Changing a nanobody against a cyanobacterial metal-binding protein

The target is a metal-binding protein from Cyanobacteriota: MTQHTLFVCVLCRPSETSQTQAGLSAGQALFDHLSQGLEACDWQEAIQLRPVRCLGACSRACVVAFAAPTKLTFILSELSPTHSVPELLQFSGQYVACSEGKVPYKERPEVVKKGIHAVLPPLPVENQ

The starting binder is this nanobody, numbered sequentially along its chain: EVQLLESGGGEVQPGGSLRLSCAASGFTISKVLMHWYRQAPGKQREWVSTIGKKNYILYAESVKGRFTISRDNAKNTLYLQMSSLRAEDTAVYYCARMDLKKFGALVWGQGTLVTVKP

Every structure and binding effect here is computed rather than measured.

Does the variant with Y56E and G104N still hold onto the target as well as the starting nanobody? No, it is predicted to hold on far less well. In the binder's CDR2 loop, Tyr56 rests against the target's His33, Gln36 and Gly37 and hydrogen-bonds to the His33 backbone. In CDR3, the Gly104 backbone bonds to target Gln90. The variant cannot be placed reliably, so either losing the ring or crowding the glycine position could be responsible.

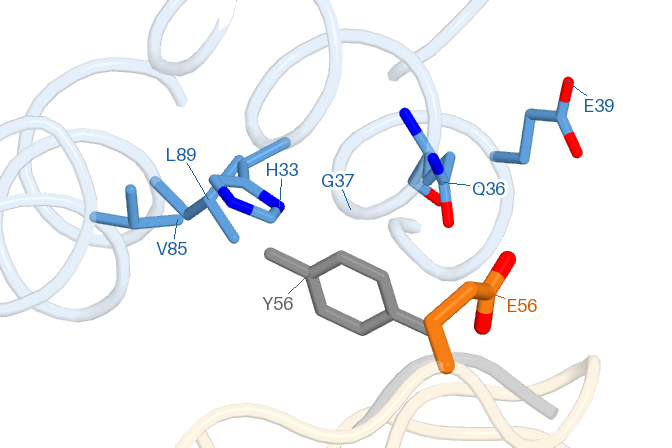
Y56E laid onto the starting pose near target His33, Gln36 and Glu39, with the old side chain gray, the new one orange and target residues blue. Dashes in these pictures mark polar contacts in a single prediction; a bond that most other predictions lack is treated as absent in the text.

Do L33W and L58F help or hurt? They hurt predicted binding. The binder's Leu33 touches target Ala40, Cys41 and Leu89, while its Leu58 meets target His33 and Val85. Both replacements are hydrophobic but bulkier and may not fit, though there is no dependable structure to confirm it.

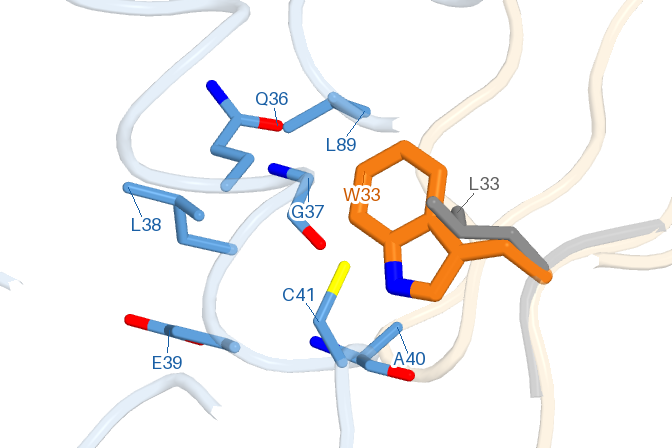
L33W laid onto the starting pose, beside target Ala40, Cys41 and Leu89.

Suppose the budget covers only variants that improve binding: does L33Y with G104H qualify? It doesn't; predicted binding goes down. One ring replaces the leucine facing target Leu89, and another replaces the glycine beside target Gln90. Crowding is plausible at either site, but how this variant sits is uncertain.

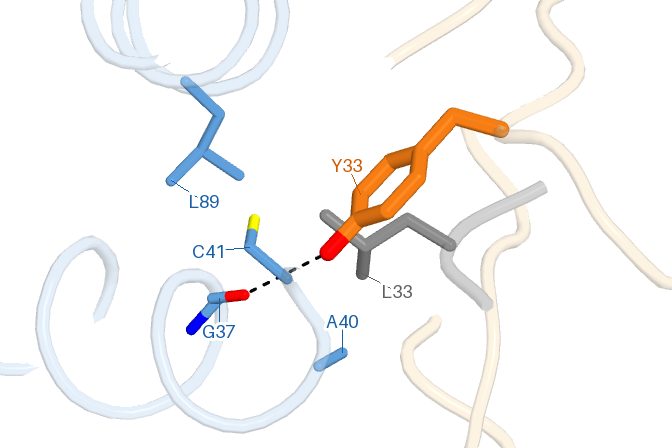
L33Y with target Gly37, Ala40, Cys41 and Leu89.

True or false: K53E with G104H changes binding very little? False; modelled binding deteriorates sharply, and no trustworthy arrangement emerges. The binder's Lys53 ordinarily touches target Ala40 and hydrogen-bonds to the backbone of Glu39. A glutamate side chain cannot donate such a bond and may repel Glu39, although the histidine could share the blame.

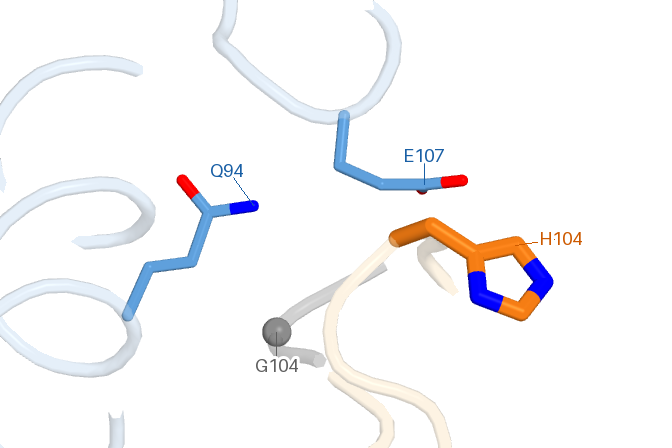
G104H laid onto the starting pose, near target Gln94 and Glu107.

Does the A105R variant hold on as well as before? Yes, about as well in the prediction. The binder's Ala105 only grazes target Gln90, Gln94 and Glu107, whereas arginine reaches Glu107 and forms a salt bridge. The cost of pulling both charges away from water may cancel their attraction. The starting design remains the baseline.

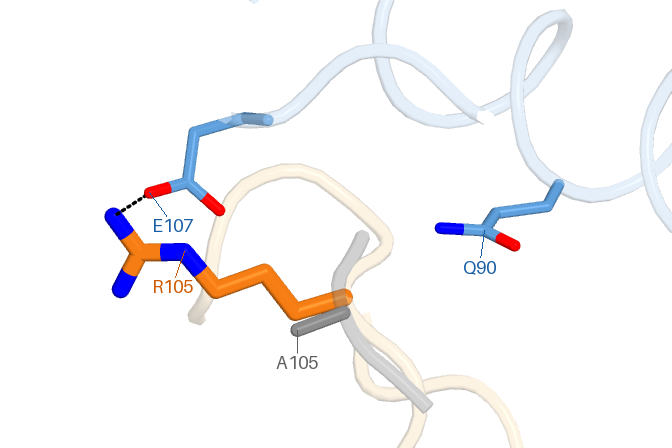
A105R with target Gln90 and Glu107.

Does pairing K53R with Y56F help or hurt? It helps predicted binding, and both changes enter the baseline. Arg53 keeps the lysine's contact with target Ala40 and its bond to the Glu39 backbone. Phe56 gives up the tyrosine's hydrogen bond but still lies against target His33, Gln36 and Gly37, suggesting that the hydroxyl is dispensable. The contacts do not explain the gain or show which change supplies it.

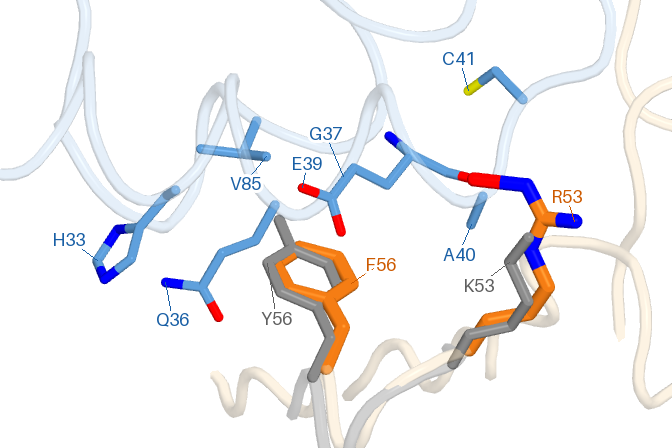
Y56F and K53R with target His33, Gln36, Gly37, Glu39 and Ala40.

If only stronger binders earn a place, does F56Q with L100K qualify? It doesn't; computed binding falls steeply, leaving no reliable placement. Glutamine removes the binder's ring from the target helix, and lysine puts a charge where Leu100 touches target Asp42 and Trp43. Lost hydrophobic contact is a likely cause, even with an acidic residue near the new lysine.

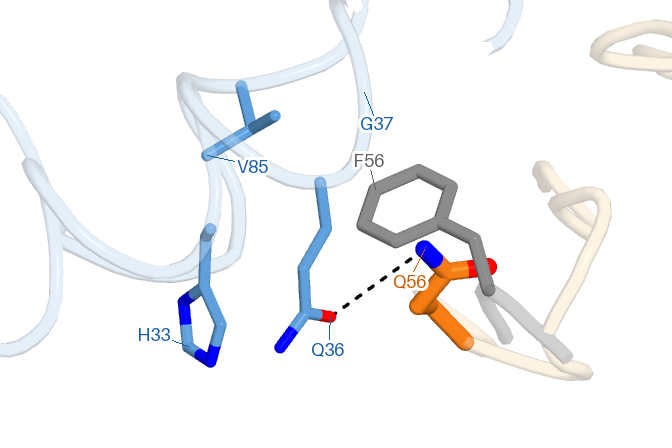
F56Q with target His33, Gln36, Gly37 and Val85.

Is it true that G52V with L100V leaves binding much the same? No; predicted binding deteriorates. The binder's Gly52 only brushes target Ala40, while Val52 presses on Gly37. Val100 keeps the leucine's partners, target Asp42 and Trp43. Meanwhile, binder Arg53 trades its bond to the target's Glu39 backbone for a salt bridge with that residue, and binder Lys54 loses its own bridge to it. Added bulk at position 52 may be rearranging CDR2.

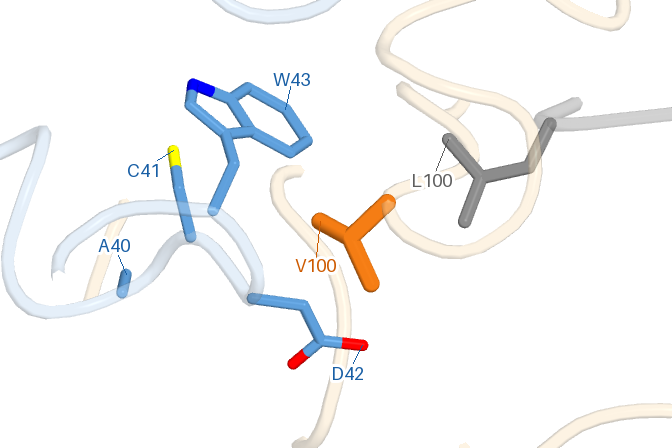
L100V near target Asp42 and Trp43, with the old binder laid onto the new pose.

Does the nanobody keep its grip with L58Q and A105S? No, its predicted grip is far weaker and its position uncertain. Glutamine brings a polar amide to the spot where Leu58 meets target His33 and Val85. Since binder Ala105 has so little contact to lose, the leucine seems the likelier loss, but this pair cannot settle it.

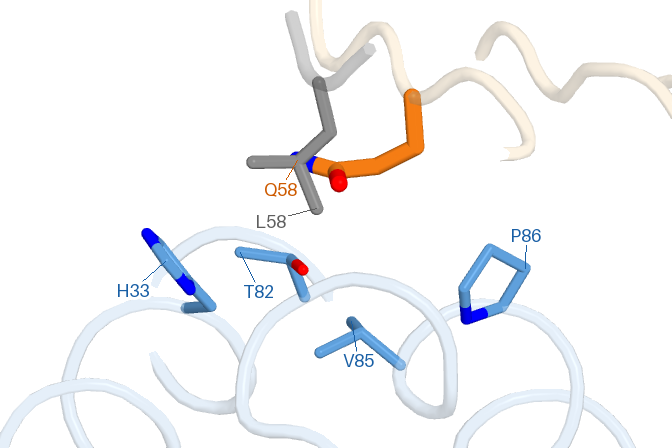
L58Q with target His33, Thr82, Val85 and Pro86.

Does F103E help or hurt? It hurts in the model. In the baseline, the binder's Phe103 leans on target Cys98 and Pro104, and its backbone hydrogen-bonds to Gln94. Glu103 loses all of these and touches target Ala97 instead. The ring may help position the loop for that bond, and a negative charge could be unwelcome near target Glu107.

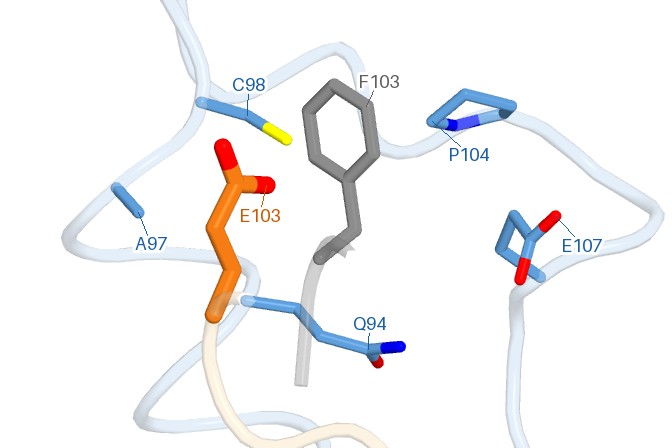
F103E with target Gln94, Ala97, Cys98 and Pro104.

On a budget reserved for better binding, does A105R with L106Y qualify? It does; predicted binding goes up, and this becomes the baseline. Arg105 again bridges to target Glu107, while Tyr106 settles against target Gln90, which Leu106 scarcely reached. Because A105R alone was neutral on the earlier baseline, the gain probably comes from the tyrosine's broader surface or from the combination.

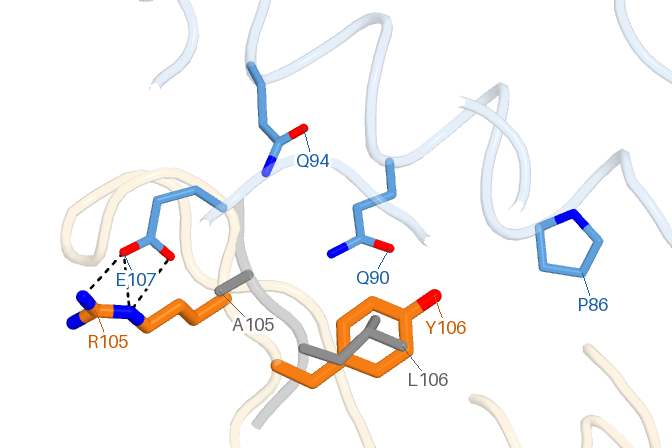
A105R and L106Y with target Pro86, Gln90, Gln94 and Glu107.

True or false: V32M with L33I makes little difference? False; computed binding deteriorates. Binder position 32 hardly reaches target Ala40 with either side chain. Position 33 shifts from target Cys41 and Leu89 to Gly37 and Ala40, and binder His35 picks up target Pro86. Isoleucine branches closer to the backbone than leucine, which may cost it the reach to Leu89, though an effect of the methionine cannot be excluded.

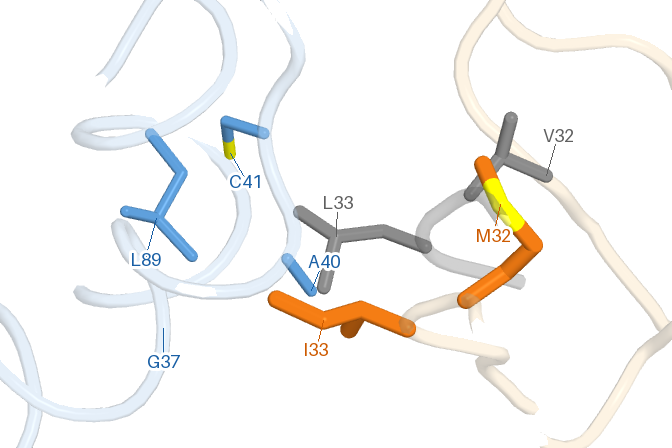
L33I and V32M with target Gly37, Ala40, Cys41 and Leu89.

Does the M98V variant hold on as well as the baseline? Yes, and it is predicted to hold even better, so the change is kept. Valine touches target Trp43 and Gln90 just as methionine did. Elsewhere, binder Leu33 gains contact with target Gly37 and binder His35 with target Pro86, while Arg53 loses its bond to the target's Glu39 backbone. The shorter, less flexible side chain may let the surrounding surface seat more closely.

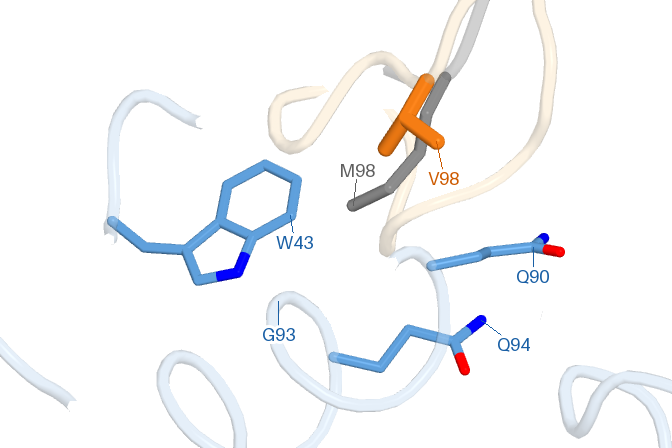
M98V with target Trp43, Gln90, Gly93 and Gln94.

Do L58N and G104P help or hurt? They hurt predicted binding badly, and no convincing complex results. Asparagine replaces the leucine against target His33 and Val85 with a polar group. Proline restricts the backbone and lacks an amide hydrogen, so it could disrupt the bond from binder Gly104 to target Gln90. Either change might be enough.

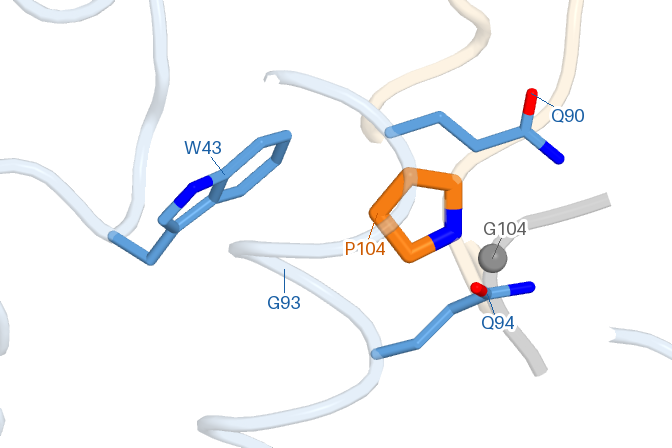
G104P with target Trp43, Gln90, Gly93 and Gln94.

If a variant must improve binding to be funded, does R53K with L100H qualify? It doesn't; predicted binding is about flat, and the baseline stays. Lys53 restores the bond to the target's Glu39 backbone, while His100 keeps target Trp43 but loses Gly93. Binder Phe103 gains contacts with target Gln94 and Val103, and binder Val98 loses Trp43. These shifts may simply offset one another.

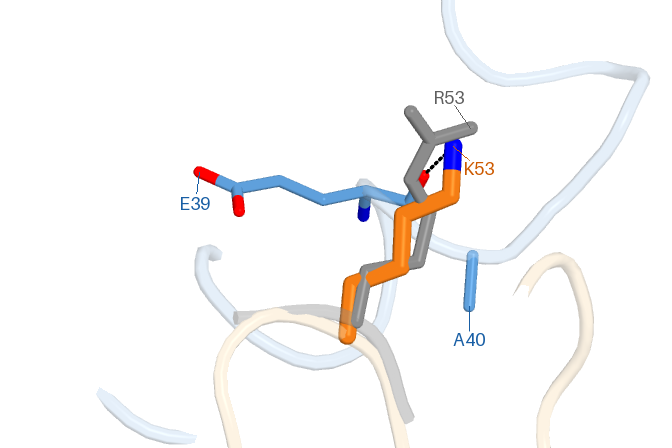
R53K with target Glu39 and Ala40.

The best design overall carries K53R, Y56F, M98V, A105R and L106Y, and is predicted to bind far better than the start, with a confidently modelled interface. Its sequence is: EVQLLESGGGEVQPGGSLRLSCAASGFTISKVLMHWYRQAPGKQREWVSTIGRKNFILYAESVKGRFTISRDNAKNTLYLQMSSLRAEDTAVYYCARVDLKKFGRYVWGQGTLVTVKP

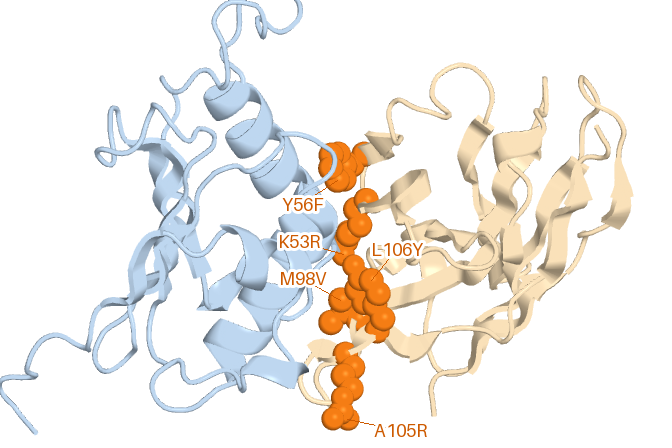
The whole final complex, with the target pale blue, the binder pale orange and the side chains that differ from the start as orange spheres.

The predictions favor a binder that lays well-fitting hydrophobic side chains against the target's helices. That means a ring at position 56 over target His33, Gln36 and Gly37, leucine at 58 against target His33 and Val85, and leucine at 33 reaching target Ala40 and Leu89. The binder's His35 and framework Trp47 cover target Pro86. Positive residues suit the area around target Glu39, with lysine at 54 forming a salt bridge and either arginine or lysine apparently acceptable at 53.

In CDR3, they favor compact Val98 and Leu100 against target Trp43, with histidine tolerated at 100 in one pairing. Phe103 and Gly104 supply backbone bonds to target Gln94 and Gln90, and the Arg105 and Tyr106 pair engages target Glu107 and Gln90.

They disfavor glutamate at 103 most directly. The other warnings come from paired changes and are less certain: avoid losing the ring at 56, replacing leucine at 33 or 58, adding side chains at glycines 52 and 104, putting an acid at 53, or using lysine or valine at 100.